# A minibinder against a Venturia PRELI/MSF1 domain

The target, a PRELI/MSF1 domain-containing protein from Venturia: MKVFSSTSHFDYDWDHVSTANWQKYSPWNEKSTHVTAVDTISRHVDASTGILRTERLITCQQSAPRWLTAILGSQEQSIVYEVSYVDPVSKKLTLCSQNMTWSDLISVRETVTYTPSPHNTKSSTQFHQTAKITALCGGWQNIKNKIEAFSIERFGENAAKGREGFEMVLERAKEVFREEREKVQMMAQAA

The starting design, a 94-residue minibinder: MKFKIKDLKAIIAKLLSKILGKDGLDKFIKVEDDILIIEIPSEYVDFEGDEDELLEEYEDKVIEVFGIDNIDSLLIRRKDELLKLFVFFKPEEE

The site centres on a target loop, C137 to W140, and the helix that follows it. Binder strand 3 runs along this loop, hydrogen-bonding backbone to backbone with G138 and W140, while binder helix 2 covers the W140 side chain. Target I71 and I143 offer a hydrophobic patch nearby, and target D104 a negative charge.

Structures and outcomes alike are computed, not measured: ranks reflect a model's assessment of each predicted interface.

## Helix 2 and the periphery

E51V replaces a helix 2 glutamate that only grazes target C137 and G138. The variant ranks higher and becomes the working design. The valine packs against G138, and a small nonpolar group probably suits that exposed backbone better than a carboxylate does.

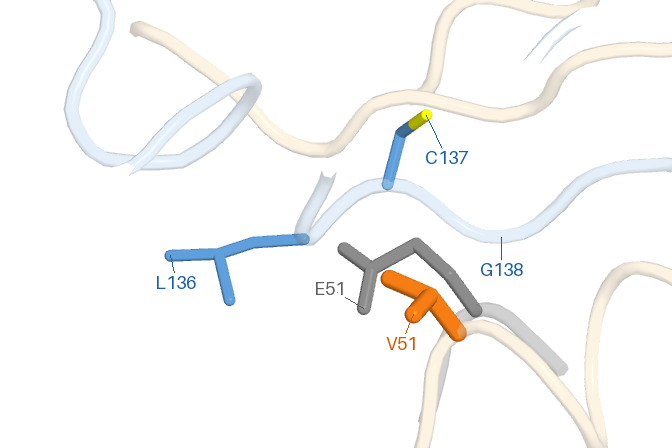
E51V beside target L136, C137 and G138, with the old side chain gray, the new one orange and target residues blue. Dashes in these pictures mark polar contacts in a single prediction; the discussion ignores those that don't recur across predictions.

K22G removes a loop lysine with no lasting target contact. The rank is essentially unchanged. Glycine makes no contact either, and the swap is not kept.

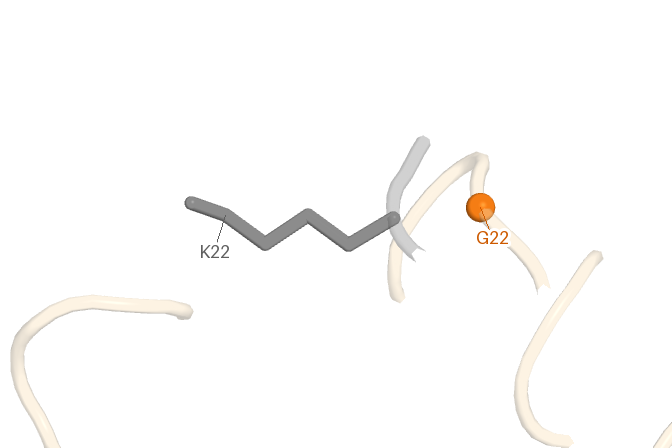
K22G, with no target residue near enough to draw.

In E32D+L55P+S73T, the original residues brush target A70, rest on G139 and lean on I143, respectively. This combination ranks lower. D32 forms a salt bridge with target R66, and T73 adds a hydrogen bond to target N142, but P55 leaves the interface, and binder V51 and F88 lose their packing on G138 and I143. Proline, which disrupts helices, is the likeliest culprit, though it is not tested alone.

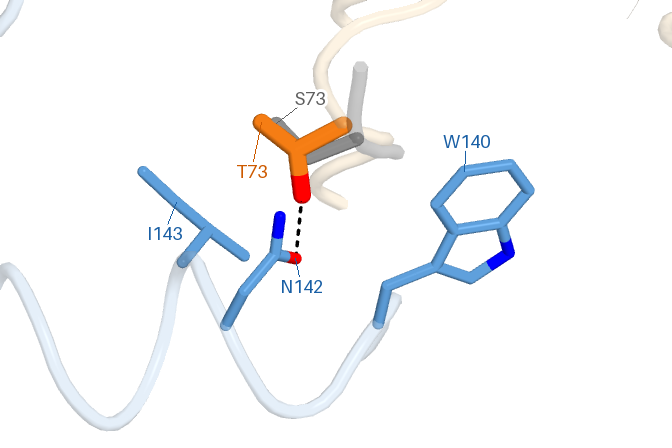
S73T with target W140, N142 and I143.

## Strand 3 and its neighbours

I35L+L75F+I76V changes a residue skimming target W67 and A70, a leucine set against target I71, C137 and I143, and an isoleucine that both packs and backbone-pairs with target G138. It ranks far lower. F75 and V76 keep the same partners and L35 still skims A70, while binder S73 slips off I143 and K79 off D104, despite polar contacts gained elsewhere. A ring at 75 may be too bulky, or valine at 76 too small; the contacts don't settle it.

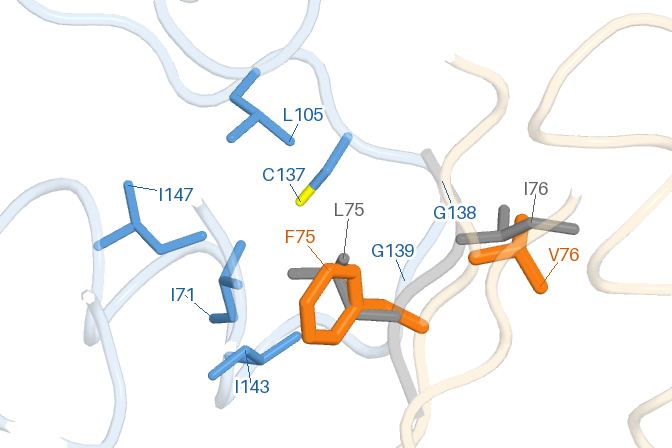
L75F+I76V among target I71, L105, C137, G138, G139, I143 and I147.

E32K+L55I+E59Q alters the light touch on target A70, the packing on G139 and a glutamate hydrogen-bonded to W140. The variant ties with the working design, which stays. K32 packs on A70, and I55 and Q59 preserve their predecessors' contacts, although binder I76 loses its packing on G138. The bond to W140 apparently needs no charge.

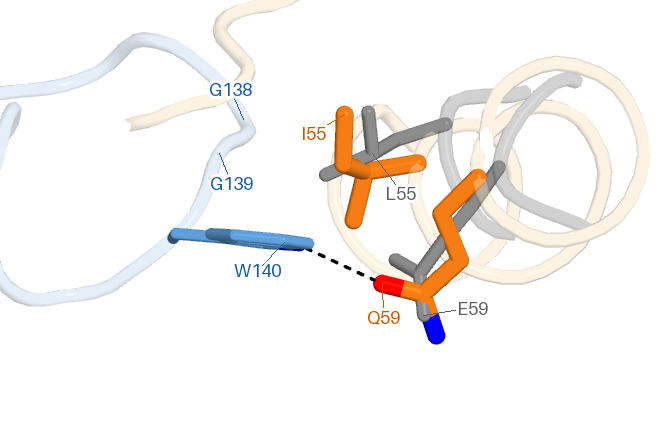
L55I+E59Q with target G138, G139 and W140.

K79I replaces a lysine lying against target D104, and the rank holds steady. Isoleucine lies there too, so the positive charge seems dispensable. The swap is not adopted.

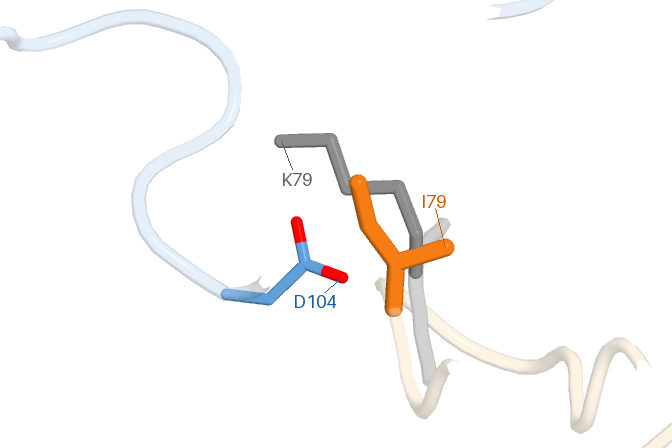
K79I beside target D104.

I35L+S73M+I76L revisits the residues at target W67 and A70, I143, and G138. It ranks level and is not carried forward. M73 spreads across target N142, I143 and K146, L76 retains both G138 contacts, and binder F88 loses I143. L35 again just skims A70, and its presence here suggests that the earlier large drop came from L75F, I76V or both.

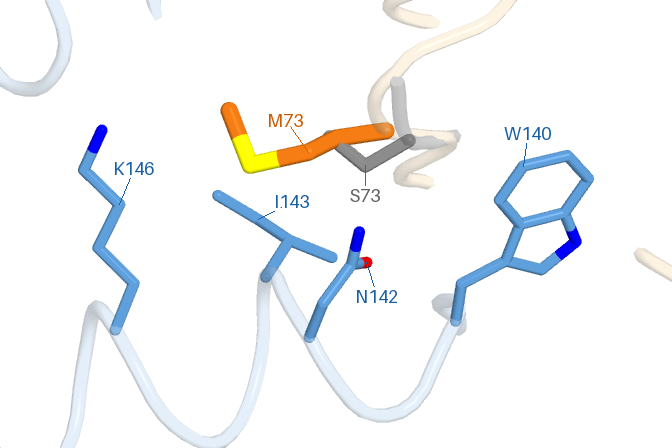
S73M with target W140, N142, I143 and K146.

K79G strips away the side chain resting on target D104. Again the rank hardly moves. That contact disappears, as does binder I76's packing on G138, so position 79 seems to contribute little. The lysine stays.

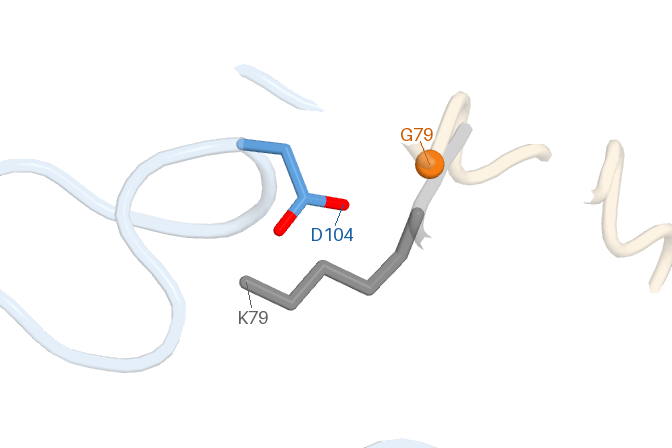
K79G near target D104.

I63P+S73E+R78K changes residues that pack on target W140, pack on I143 and barely reach D104. The result ranks much lower. E73 lies against N142 and I143, and K78 remains marginal, but P63 abandons W140. Binder I68 also loses W140, D72 its backbone bond to N142, and F88 its hold on I143. Proline in helix 2 plausibly unsettles the tryptophan's pocket, though the glutamate may share the blame.

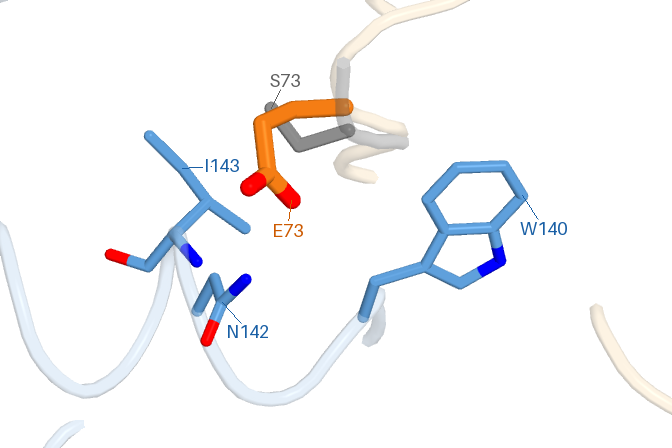
S73E with target W140, N142 and I143.

## The G138 to W140 loop and the outer surface

In L55F+I68K+I76L, the outgoing residues sit on target G139, W140 and G138, respectively. This variant ranks higher and takes over as the working design. F55 spans all three target residues, K68 still packs on W140, and L76 keeps the G138 pairing and packing. Binder S73 gains a hydrogen bond to N142, while V51 loses its packing on G138. A flat ring should lie well over two glycines, making F55 an appealing explanation, but no swap is isolated.

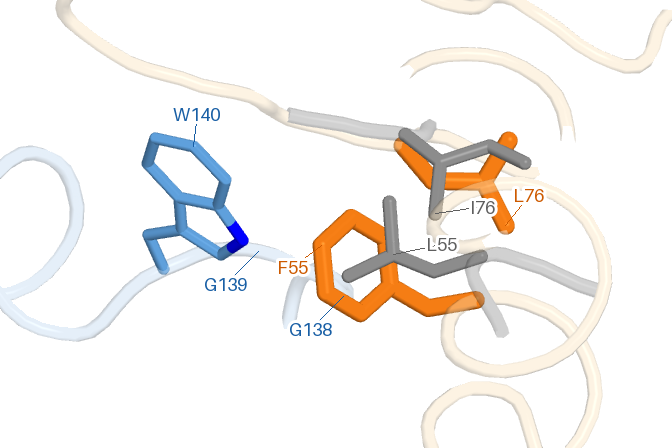
L55F+I76L against target G138, G139 and W140.

S17N+F47Y+K84I involves three residues with no persistent target contact. The rank stays about the same. Their replacements make none either, and are not retained.

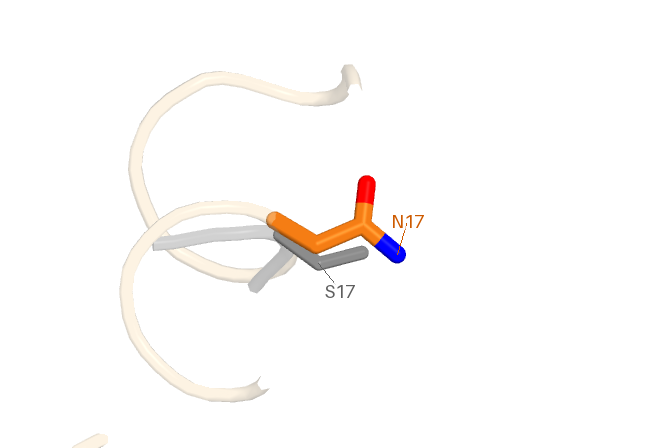
S17N, with no target residue within drawing range.

F55Y adds a hydroxyl to the ring covering target G138, G139 and W140. The variant ranks lower. Tyrosine holds only G139, and the working design's salt bridge from binder D52 to target K144 is lost, although binder I35 gains packing on W67. The hydroxyl probably fits poorly and shifts the ring, so being aromatic is not enough.

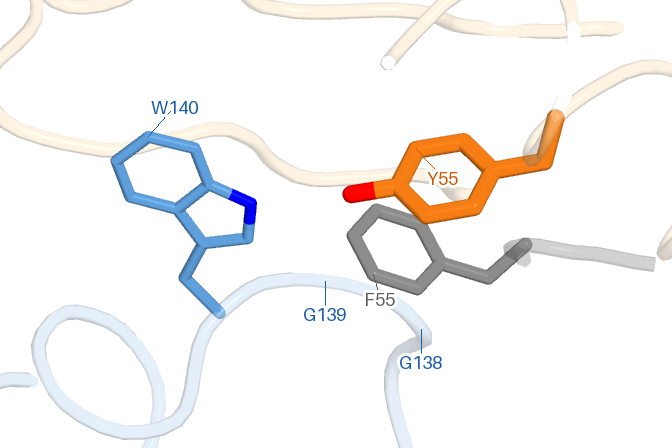
F55Y with target G138, G139 and W140.

## The flanks of the binder's sheet

R78K, now alone, exchanges an arginine that scarcely meets target D104. It makes no appreciable difference to the rank and is not kept. Lysine is equally peripheral, and binder F86 picks up target A70. This swap is therefore unlikely to explain the drop seen alongside I63P and S73E.

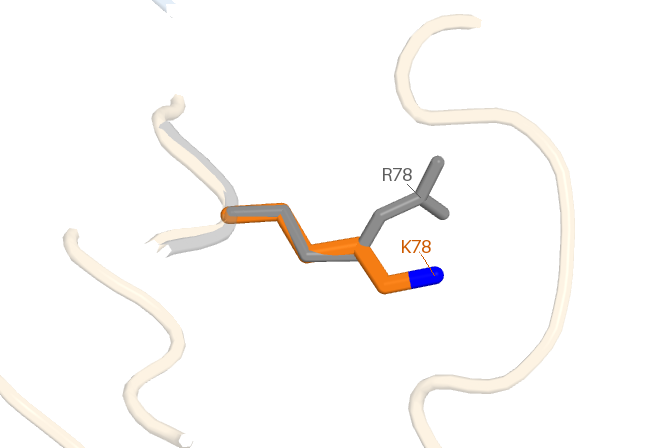
R78K, with no target residue close enough to show.

F28K+D72E+R78K combines that swap with changes to a loop residue away from the target and an aspartate that has a backbone hydrogen bond to target N142. It ranks alongside the working design, which stands. E72 preserves the bond, K28 makes no steady contact, and K78 again only grazes D104.

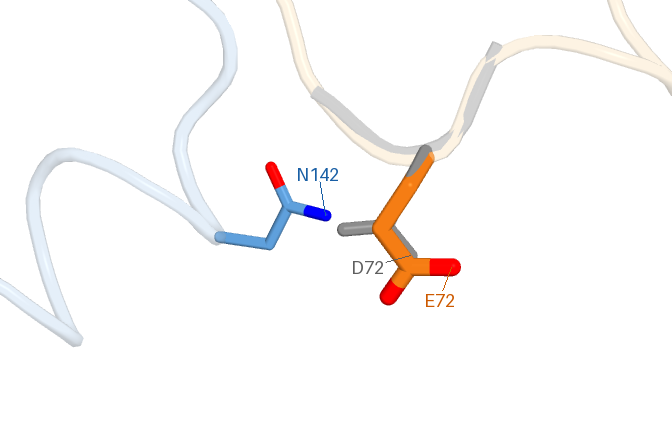
D72E next to target N142.

E32R+D72I+L74W changes the residue brushing target A70, the one bonded to N142, and a leucine that packs and backbone-pairs with W140. This set ranks lower. R32 hydrogen-bonds to target T69 and packs on T69 and A70, and both backbone links survive, but binder K68 loses W140. W74 still packs on that tryptophan and may crowd its pocket, although the other swaps cannot be excluded.

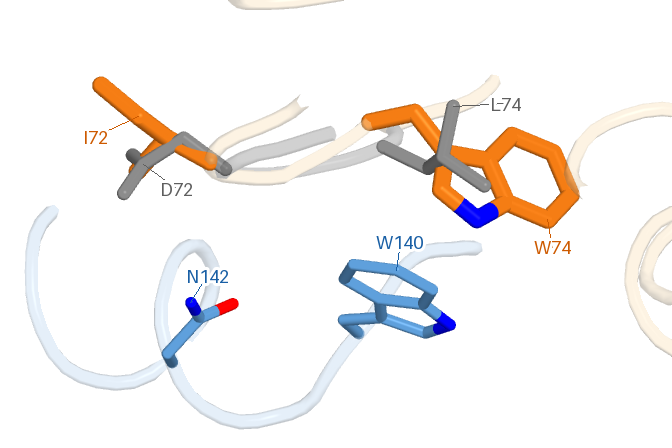
L74W+D72I with target W140 and N142.

D72E by itself lengthens the acidic residue linked to target N142, with no real change in rank. The bond persists, as expected for one made through the backbone. The working design keeps aspartate.

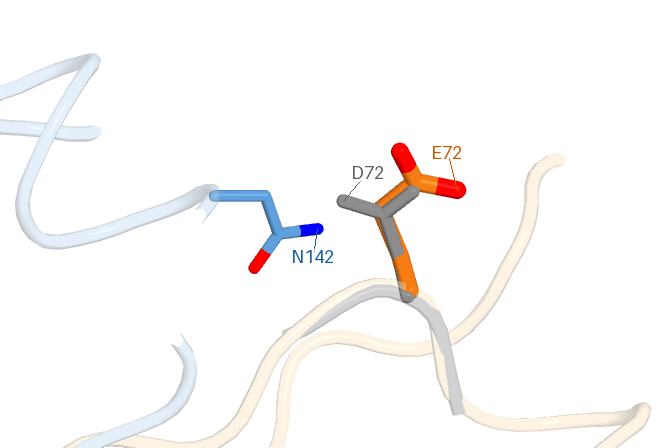
The single swap D72E beside target N142.

E32I puts a hydrophobic side chain where glutamate skims target A70. The two rank about equally, and glutamate stays. Isoleucine just reaches target R66 instead, apparently trading one marginal contact for another.

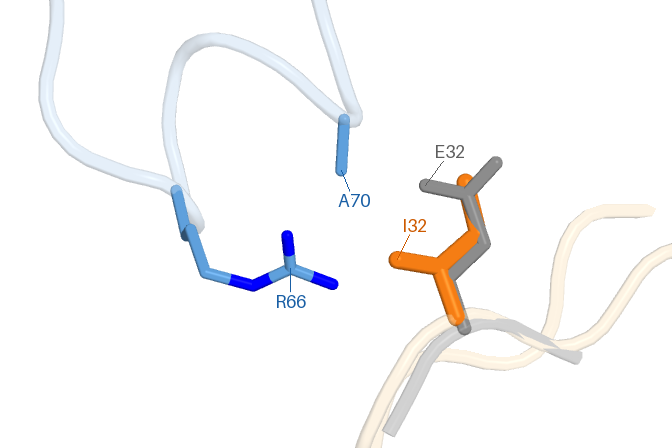
E32I near target R66 and A70.

I37V shortens a strand 2 residue in faint contact with target A70. The rank is much the same. Valine loses that contact, which seems to matter little, and the swap is not taken up.

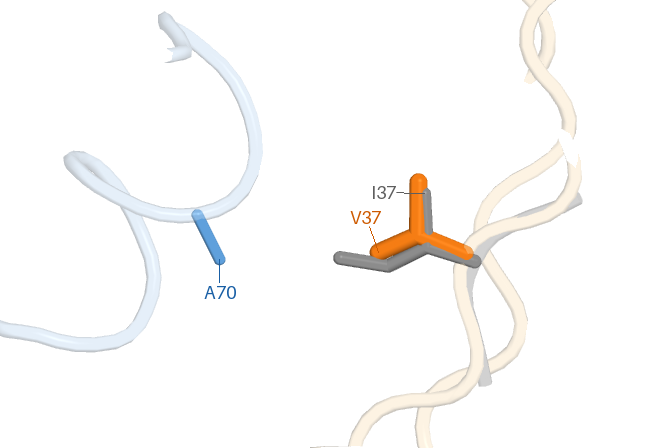
I37V near target A70.

## The complex

The best design overall carries E51V+L55F+I68K+I76L. It ranks higher than the start, and its interface is predicted with confidence.

Its sequence: MKFKIKDLKAIIAKLLSKILGKDGLDKFIKVEDDILIIEIPSEYVDFEGDVDELFEEYEDKVIEVFGKDNIDSLLLRRKDELLKLFVFFKPEEE

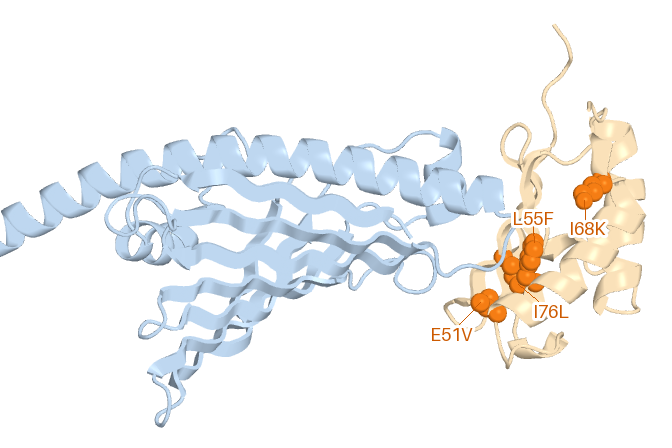
The final complex, with the target pale blue, the binder pale orange and side chains that differ from the start as orange spheres.

## What the target wants

The predictions favor a binder strand paired with the target loop, through the backbones of positions 74 and 76 to W140 and G138, and of 72 to N142. Target W140 is enclosed by binder F55, I63, K68, I71 and L74, with a hydrogen bond from glutamate at 59, where glutamine also appears acceptable. Over the target's glycines, they favor nonpolar side chains: valine at 51 and, in the best combination, phenylalanine at 55, with leucine or isoleucine at 76.

Binder L75, F86 and F88 cover the hydrophobic patch around target I71 and I143. Salt bridges from binder D33, D52 and R77 to target R66, K144 and D104 border the modelled interface, though none of these binder residues is varied. Positions 32, 37, 78 and 79 look tolerant, and extra peripheral contacts bring no evident gain.

The clearest thing to avoid is tyrosine at 55. Prolines in helix 2, large rings at 74 or 75 and valine at 76 also appear only in lower-ranked variants, but always with other swaps, so those warnings are less certain.